Designing a nanobody against a tetratricopeptide repeat protein

An arginine on a loop near the end of the target stands out in this largely helical site, which mixes aromatic, aliphatic and acidic side chains. The target is a tetratricopeptide repeat protein from Thiotrichaceae, and the binder is a 121-residue nanobody. All structures and binding outcomes here are computed, with no measured affinities behind them.

Target sequence: MEISTEMIQLLSQVGYLACFNGDVENGQMIMESVEDNCNGQAAALVGVAIARIYAGQFKEAAIILKDKVLTVEPDNMTAKCFLGISYFENDDKEGARDLFNEIIEKGGEDDKTIASFYLAELSNTRAVV

Starting nanobody: EVQLVESGGGTVQPGGSLRLSCEVSGTIFFIFIMGWDRQAPGKQRELVATISIGGGTKYADSVKGRFAISRDKDKNTVYLEMNNLKPEDTAVYYCDVLGMKFFPLRVSNSWGQGTQVTVSS

Predicted starting complex, target first:
Amino acid sequence: MEISTEMIQLLSQVGYLACFNGDVENGQMIMESVEDNCNGQAAALVGVAIARIYAGQFKEAAIILKDKVLTVEPDNMTAKCFLGISYFENDDKEGARDLFNEIIEKGGEDDKTIASFYLAELSNTRAVV
Amino acid sequence: EVQLVESGGGTVQPGGSLRLSCEVSGTIFFIFIMGWDRQAPGKQRELVATISIGGGTKYADSVKGRFAISRDKDKNTVYLEMNNLKPEDTAVYYCDVLGMKFFPLRVSNSWGQGTQVTVSS
Repeated sequence: MEISTEMIQLLSQVGYLACFNGDVENGQMIMESVEDNCNGQAAALVGVAIARIYAGQFKEAAIILKDKVLTVEPDNMTAKCFLGISYFENDDKEGARDLFNEIIEKGGEDDKTIASFYLAELSNTRAVV
Repeated sequence: EVQLVESGGGTVQPGGSLRLSCEVSGTIFFIFIMGWDRQAPGKQRELVATISIGGGTKYADSVKGRFAISRDKDKNTVYLEMNNLKPEDTAVYYCDVLGMKFFPLRVSNSWGQGTQVTVSS
């Protein structure tokens, strides 16, 4: 059974909202269900990784992004963006910087915004307002 | 919509202390980085301190050892403890957040209205 991309995105948003409002257990259950039912859809797996990051599970997020998403979509800049965040939070500053620099060059607007703020965190500068 | 409300500003003598707070609410659901910057009259806005989702902190050199940023894990609230205040700390202090919001699902960089800190004898 294949769930539509729109439905998977809606379920991902409900999972994020549950986590944000302190219902981490139910939010993670929703995201695990999305992962189990997405048939390898990159957007769904990125959503699962985002929920892992929210829960402080940075290594788990990195595994999903690197092993499940980037192996199939090597140029997925959003996956690289959240992988960079995972590396940053795991104190792999050089790995994070390399990813964010690539995203500044090649990424979409939202990804570039994230990358610019994290690059500023890695230095003593303020991201552009 | 994302809403940021700063409080805790005021006037103090040199050497004094203040505690700023900022509460984030609205459709934001994932916060990457929270922080404070400041803008003194006639000067560019500058970074003061940030805290990442994993709890890592960063400070401008001019405030290291005097200021401490923290966040309340149960609330989307960030604090700035400011100690040993100097006249050059006089500025409007702005809370900021980098996060994701719903409706639409987008990255959001939002700023508060600011709170005045004045250090004068």

Numbering runs sequentially along each chain, without an antibody scheme. Mutations are always in the binder, and each variant is made from and compared with the template, the best design so far.

What does Val107Ala in CDR3 do? Result: Predicted binding is essentially unchanged, and the template stays. Alanine still touches target Asp110, Thr113 and Ile114 but loses the backbone hydrogen bond to Asp110. New packing by binder Leu47 and Leu98 may compensate.

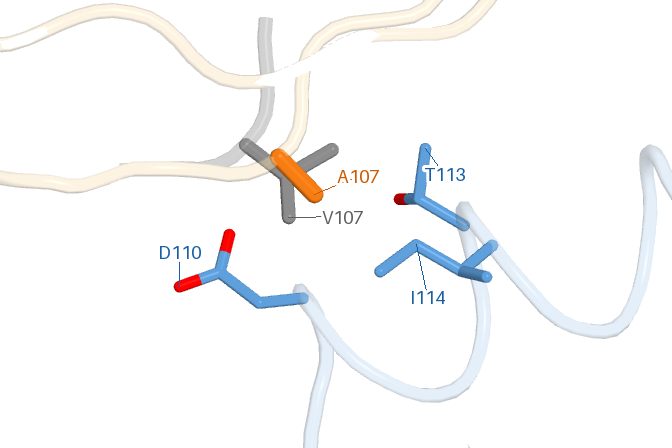
Val107Ala beside target Asp110, Thr113 and Ile114, with the old side chain gray, the new one orange and target residues blue. These views use one predicted model apiece and draw its polar contacts as dashes; the text goes by what most predictions agree on, which may be fewer bonds.

How does Phe32Arg in CDR1 fare? Result: It is predicted to diminish binding. Phenylalanine rests against target Phe82, Ile85, Ile114 and Tyr118, whereas arginine finds no lasting partner and the pose shifts. This nonpolar patch probably accommodates a charge poorly.

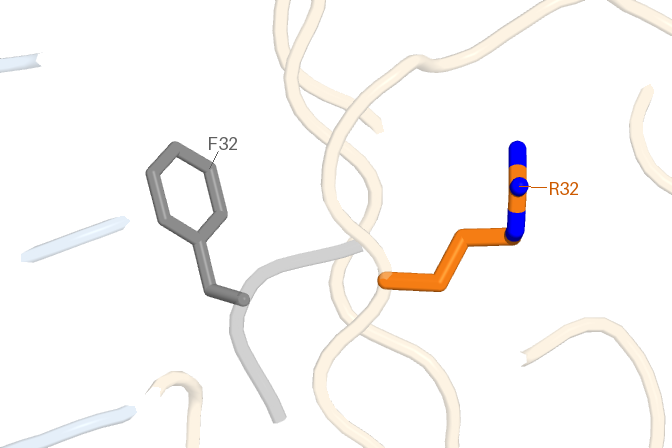
Phe32Arg, with the old binder laid onto the new pose and no target residue near enough to draw.

What follows from Thr50Leu/Phe102Val, in CDR2 and CDR3? Result: The modelled interaction gets much weaker. Leucine touches target Glu121 and Arg126 but cannot supply threonine's hydrogen bond to Glu121. Binder residue 102 exchanges target Gln13 and Leu17 for Phe20. Either mutation could be responsible.

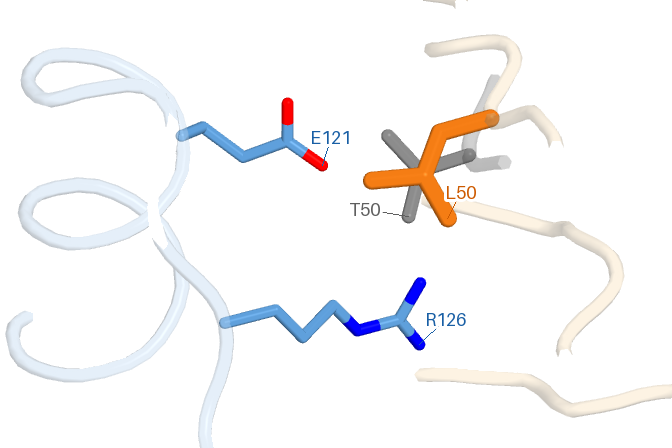
Thr50Leu beside target Glu121 and Arg126.

What is the effect of Ile53Gln/Gly54Ser in CDR2? Result: The pair is predicted to diminish binding. Glutamine bonds to the backbone of the target's Ile53 and Tyr54, and serine adds a hydrogen bond to target Glu89. These gains may not repay burying polar groups where isoleucine lay against target Tyr54 and Phe58.

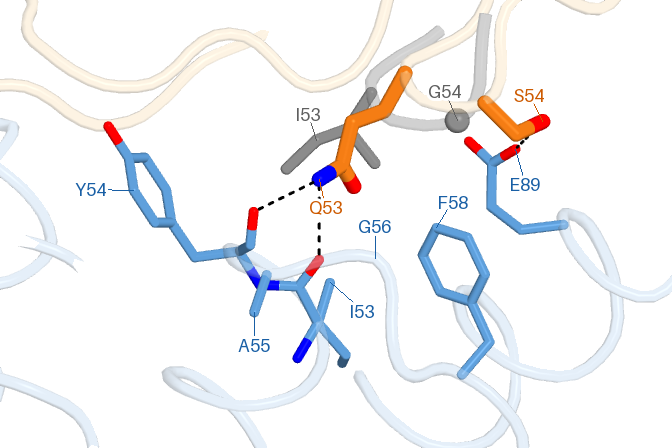
Ile53Gln/Gly54Ser near target Ile53, Tyr54, Phe58 and Glu89.

What happens with Phe30Trp/Phe32Tyr in CDR1? Result: Predicted binding falls sharply. The original rings contact neighboring hydrophobic patches, with binder Phe30 on target Ile50, Ile53 and Tyr54. Crowding by the larger replacements is plausible, but the variant has no reliable placement from which to judge.

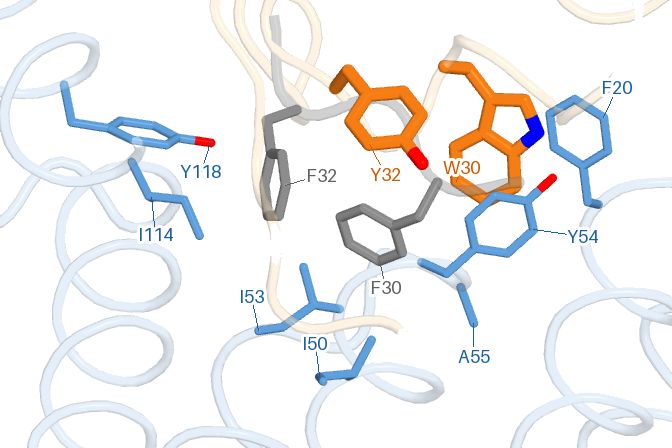
Phe30Trp/Phe32Tyr laid onto the earlier pose, near target Ile50, Tyr54, Ile114 and Tyr118.

And Phe30Leu/Phe32Trp at the same positions? Result: The modelled interaction gets weaker. Tryptophan retains phenylalanine's partners, while leucine keeps target Tyr54 and loses target Ile50 and Ile53. Lost packing or the bulkier ring could contribute, and the pair does not separate them.

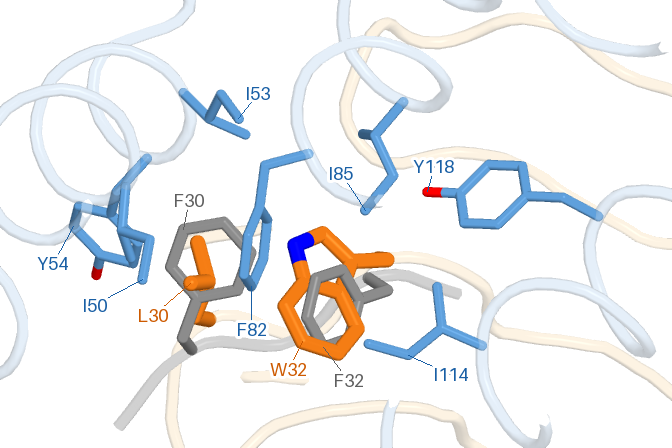
Phe30Leu/Phe32Trp among target Ile50, Tyr54, Phe82, Ile85 and Tyr118.

What does Phe32Leu do? Result: It is predicted to boost binding and becomes the template. Leucine keeps target Ile85, Ile114 and Tyr118 but releases Phe82, which binder Met100 now reaches. Binder Phe102 and Phe103 also gain target Tyr16 and Gln13, respectively. A smaller hydrophobic side chain may let CDR3 settle more closely.

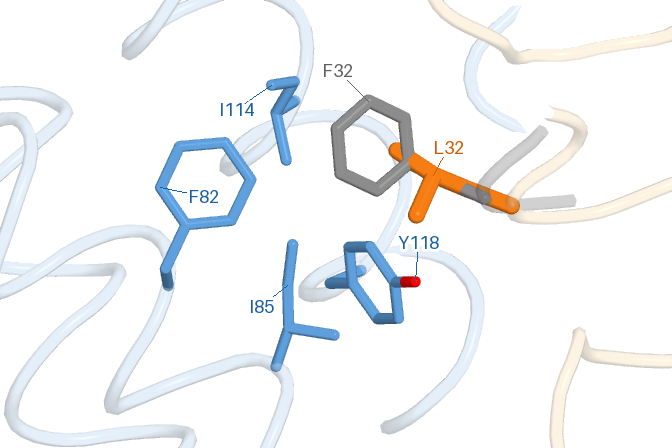
Phe32Leu beside target Phe82, Ile85, Ile114 and Tyr118.

How does Phe30Gly/Phe102Leu compare? Result: The modelled interaction gets stronger, and both mutations join the template. Glycine gives up packing against target Phe20, Ile50 and Tyr54 and forms a backbone hydrogen bond to Tyr54. Leucine holds target Tyr16 and Phe20 and adds Leu17, while binder Leu32 now meets target Tyr54. Less bulk may improve the fit, though neither mutation can be credited alone.

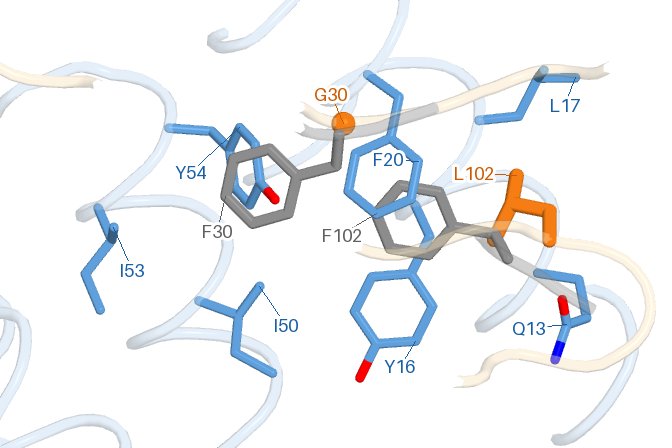
Phe30Gly/Phe102Leu near target Tyr16, Leu17, Phe20, Ile50 and Tyr54.

What comes of Leu98Phe/Arg106Ile in CDR3? Result: These mutations are predicted to diminish binding. The new ring keeps target Phe117 but trades Tyr118 for Ile114. Isoleucine cannot replace arginine's salt bridge to target Asp110, and binder Val107 loses its backbone bond there too. Loosening this polar attachment is one likely cost.

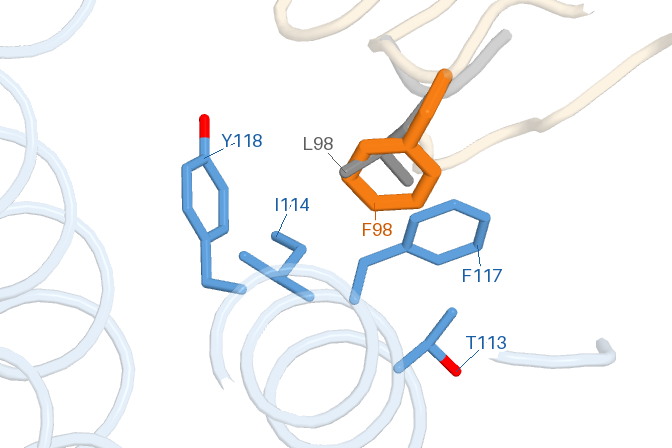
Leu98Phe beside target Ile114, Phe117 and Tyr118.

What about Gly35Asp in CDR1? Result: The modelled interaction gets weaker. Glycine only grazes target Arg126, and aspartate brings a negative charge close to target Glu121, suggesting repulsion. Binder Gly30 also loses its hydrogen bond to target Tyr54.

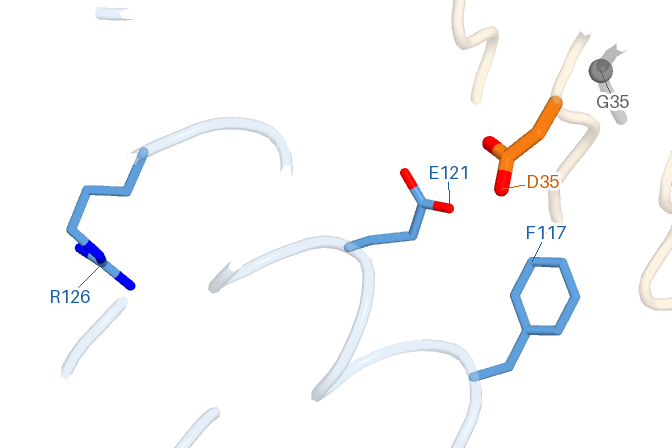
Gly35Asp near target Phe117, Glu121 and Arg126.

How does Ile53Thr/Leu98Ile perform? Result: It is predicted to diminish binding greatly. Binder residue 98 still meets target Phe117 and Tyr118, but threonine makes only glancing contact where isoleucine nestled among target Ile53, Tyr54, Phe58 and Glu89. The pose shifts, perhaps from that lost packing or from the altered branching at 98.

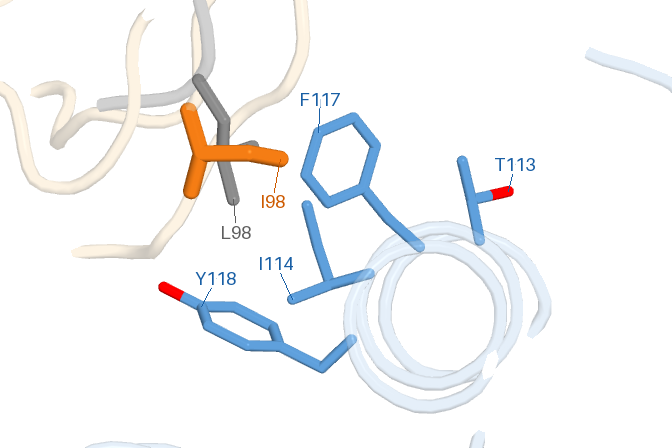
Leu98Ile beside target Ile114, Phe117 and Tyr118.

What does Ser52Glu/Lys58Ile do in CDR2? Result: The modelled interaction gets far weaker. Serine's hydrogen bond to target Glu89 gives way to a pairing of like charges. Isoleucine loses lysine's salt bridge to target Glu121 and its bonds to the nearby backbone. The pose moves, and both mutations plausibly suit this acidic surface poorly.

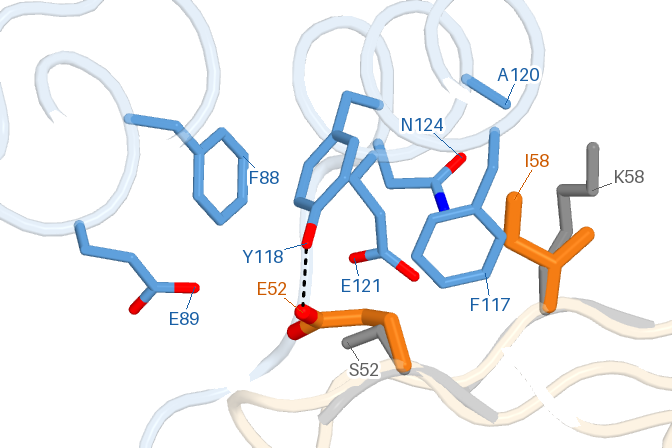
Ser52Glu/Lys58Ile near target Glu89, Ala120 and Glu121, with the old binder laid onto the new pose.

What is the outcome of Ile53Trp/Val107Phe? Result: Predicted binding drops steeply. Tryptophan reaches target Phe20 and bonds to the backbone of target Tyr54, but leaves Phe58 and Glu89. Phenylalanine retains only target Ile114, losing Asp110 and Thr113. One or both rings may be too large for their places.

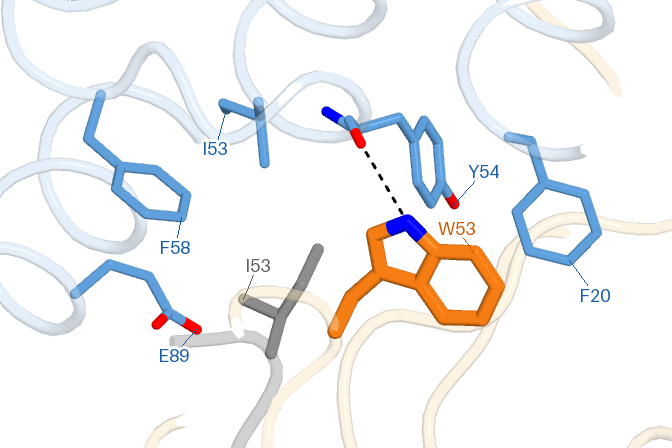
Ile53Trp near target Phe20, Tyr54, Phe58 and Glu89.

What follows from Leu32Arg/Leu98Thr? Result: The modelled interaction gets much weaker. In the template, binder Leu32 contacts target Tyr54, and binder Leu98 contacts target Phe117 and Tyr118. No dependable pose emerges for the variant, so a mismatch between polar side chains and these aromatic surfaces remains an inference.

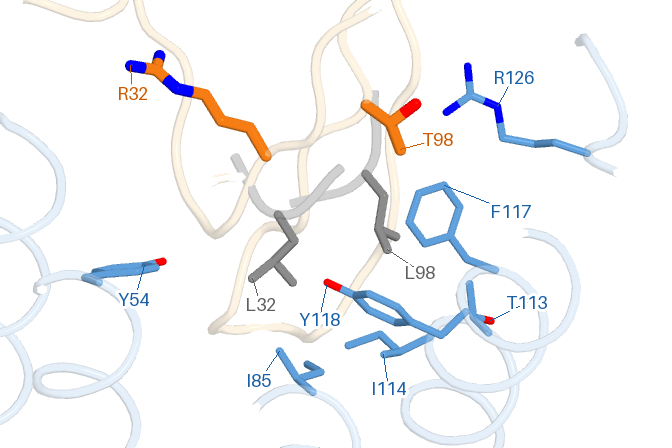
Leu32Arg/Leu98Thr near target Tyr54, Ile85, Phe117 and Tyr118.

How does Leu32Val fare? Result: It is predicted to diminish binding severely. The complex is too uncertain to show what replaces leucine's contact with target Tyr54. Valine is shorter and branches nearer the backbone, so reach and shape probably matter here as well as hydrophobicity.

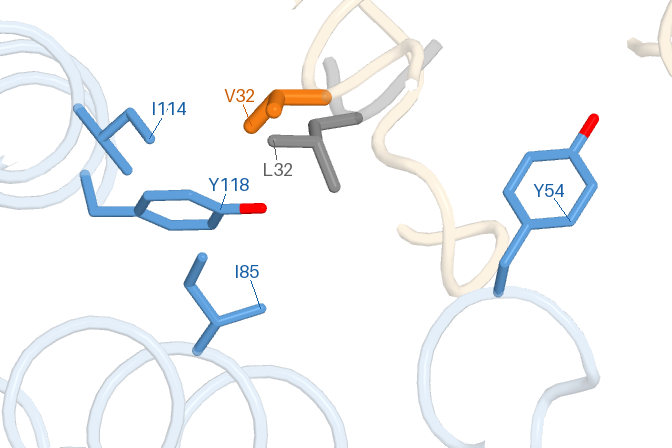
Leu32Val near target Tyr54, Ile85, Ile114 and Tyr118.

What is the effect of Leu102Arg? Result: The modelled interaction gets weaker. Leucine sits against target Tyr16, Leu17 and Phe20, whereas arginine merely brushes target Asn21. Its charged tip seems ill suited to this oily helix face.

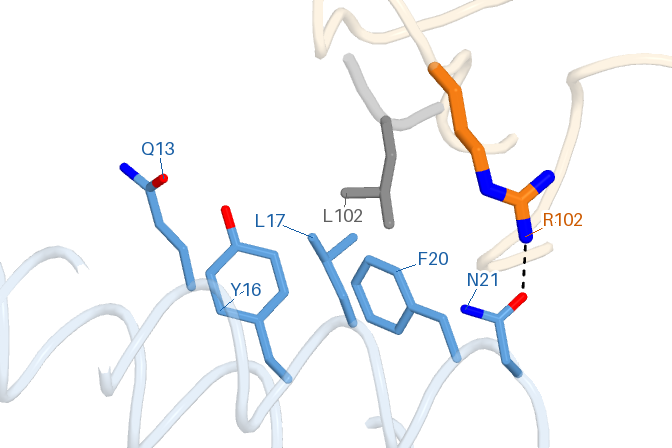
Leu102Arg near target Tyr16, Leu17, Phe20 and Asn21.

What happens with Met100Val in CDR3? Result: The mutation is predicted to diminish binding substantially. Methionine spans target Phe20 and Phe82, while valine hardly reaches target Tyr54 and Phe82. A long, flexible side chain is probably needed to fill the space between the rings.

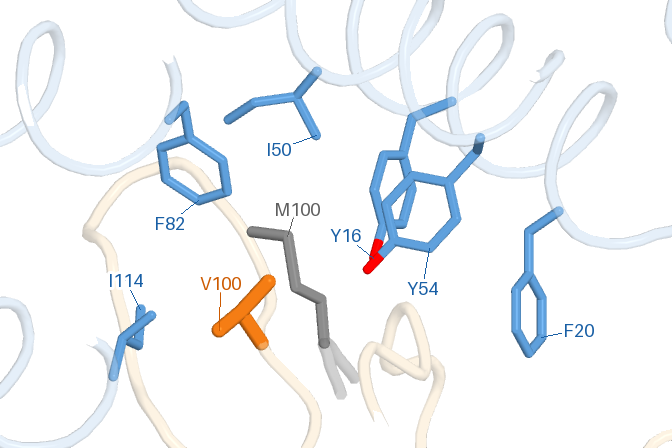
Met100Val among target Phe20, Tyr54 and Phe82.

What does Leu105Gly do in CDR3? Result: The modelled interaction gets far weaker. Leucine covers target Tyr16 and Phe20, but glycine leaves only a faint contact with Tyr16. Binder Ile28 also loses target Leu17 and Phe20. Removing the side chain probably strips away packing and may loosen the loop.

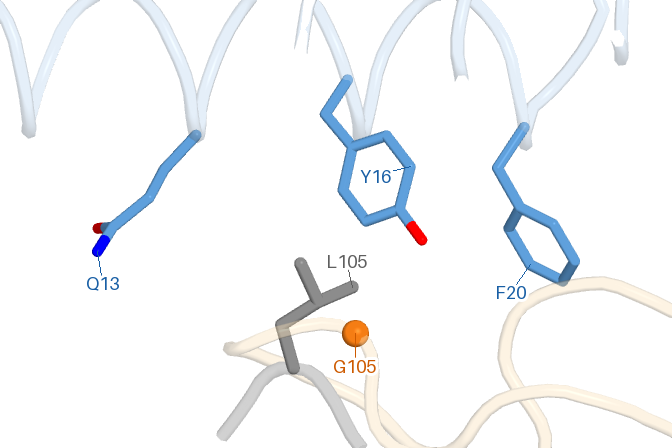
Leu105Gly near target Gln13, Tyr16 and Phe20.

The best design overall carries Phe30Gly/Phe32Leu/Phe102Leu. It has a confidently modelled interface and is predicted to bind far more strongly than the starting nanobody.

Final nanobody: EVQLVESGGGTVQPGGSLRLSCEVSGTIFGILIMGWDRQAPGKQRELVATISIGGGTKYADSVKGRFAISRDKDKNTVYLEMNNLKPEDTAVYYCDVLGMKLFPLRVSNSWGQGTQVTVSS

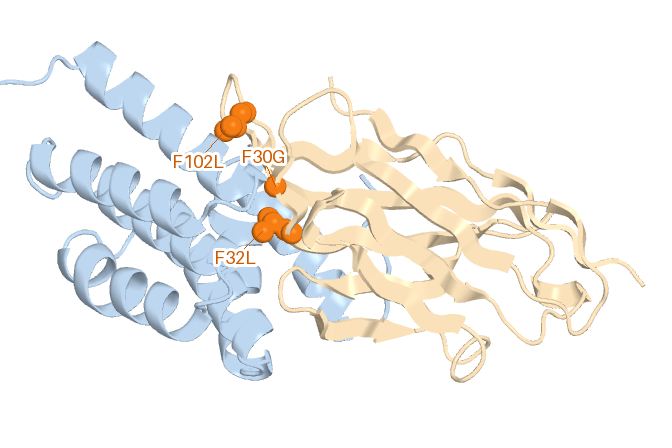
The final complex, with the target pale blue, the binder pale orange and side chains that differ from the start as orange spheres.

The predictions favor moderately sized hydrophobic side chains against this target's aromatic surfaces. Binder Ile28, Leu102 and Leu105 cover the target helix bearing Tyr16, Leu17 and Phe20, and binder Met100 links target Phe20 with Phe82. Around target Tyr54, the preferred binder residues are leucine at 32, isoleucine at 53 and, in combination with Leu102, glycine at 30. Binder Leu98 lies against target Phe117 and Tyr118.

Around this core, the models favor complementary polar groups: binder Ser52 for target Glu89, binder Thr50 and Lys58 for target Glu121, and binder Arg106 for target Asp110, though these were changed only in paired mutations. Binder Asp37 and Asp96, never varied, form salt bridges with target Arg126. The predictions argue against arginine at binder positions 32 and 102, acids near the target's glutamates, larger rings in CDR1, and shortening binder Leu32, Met100 or Leu105.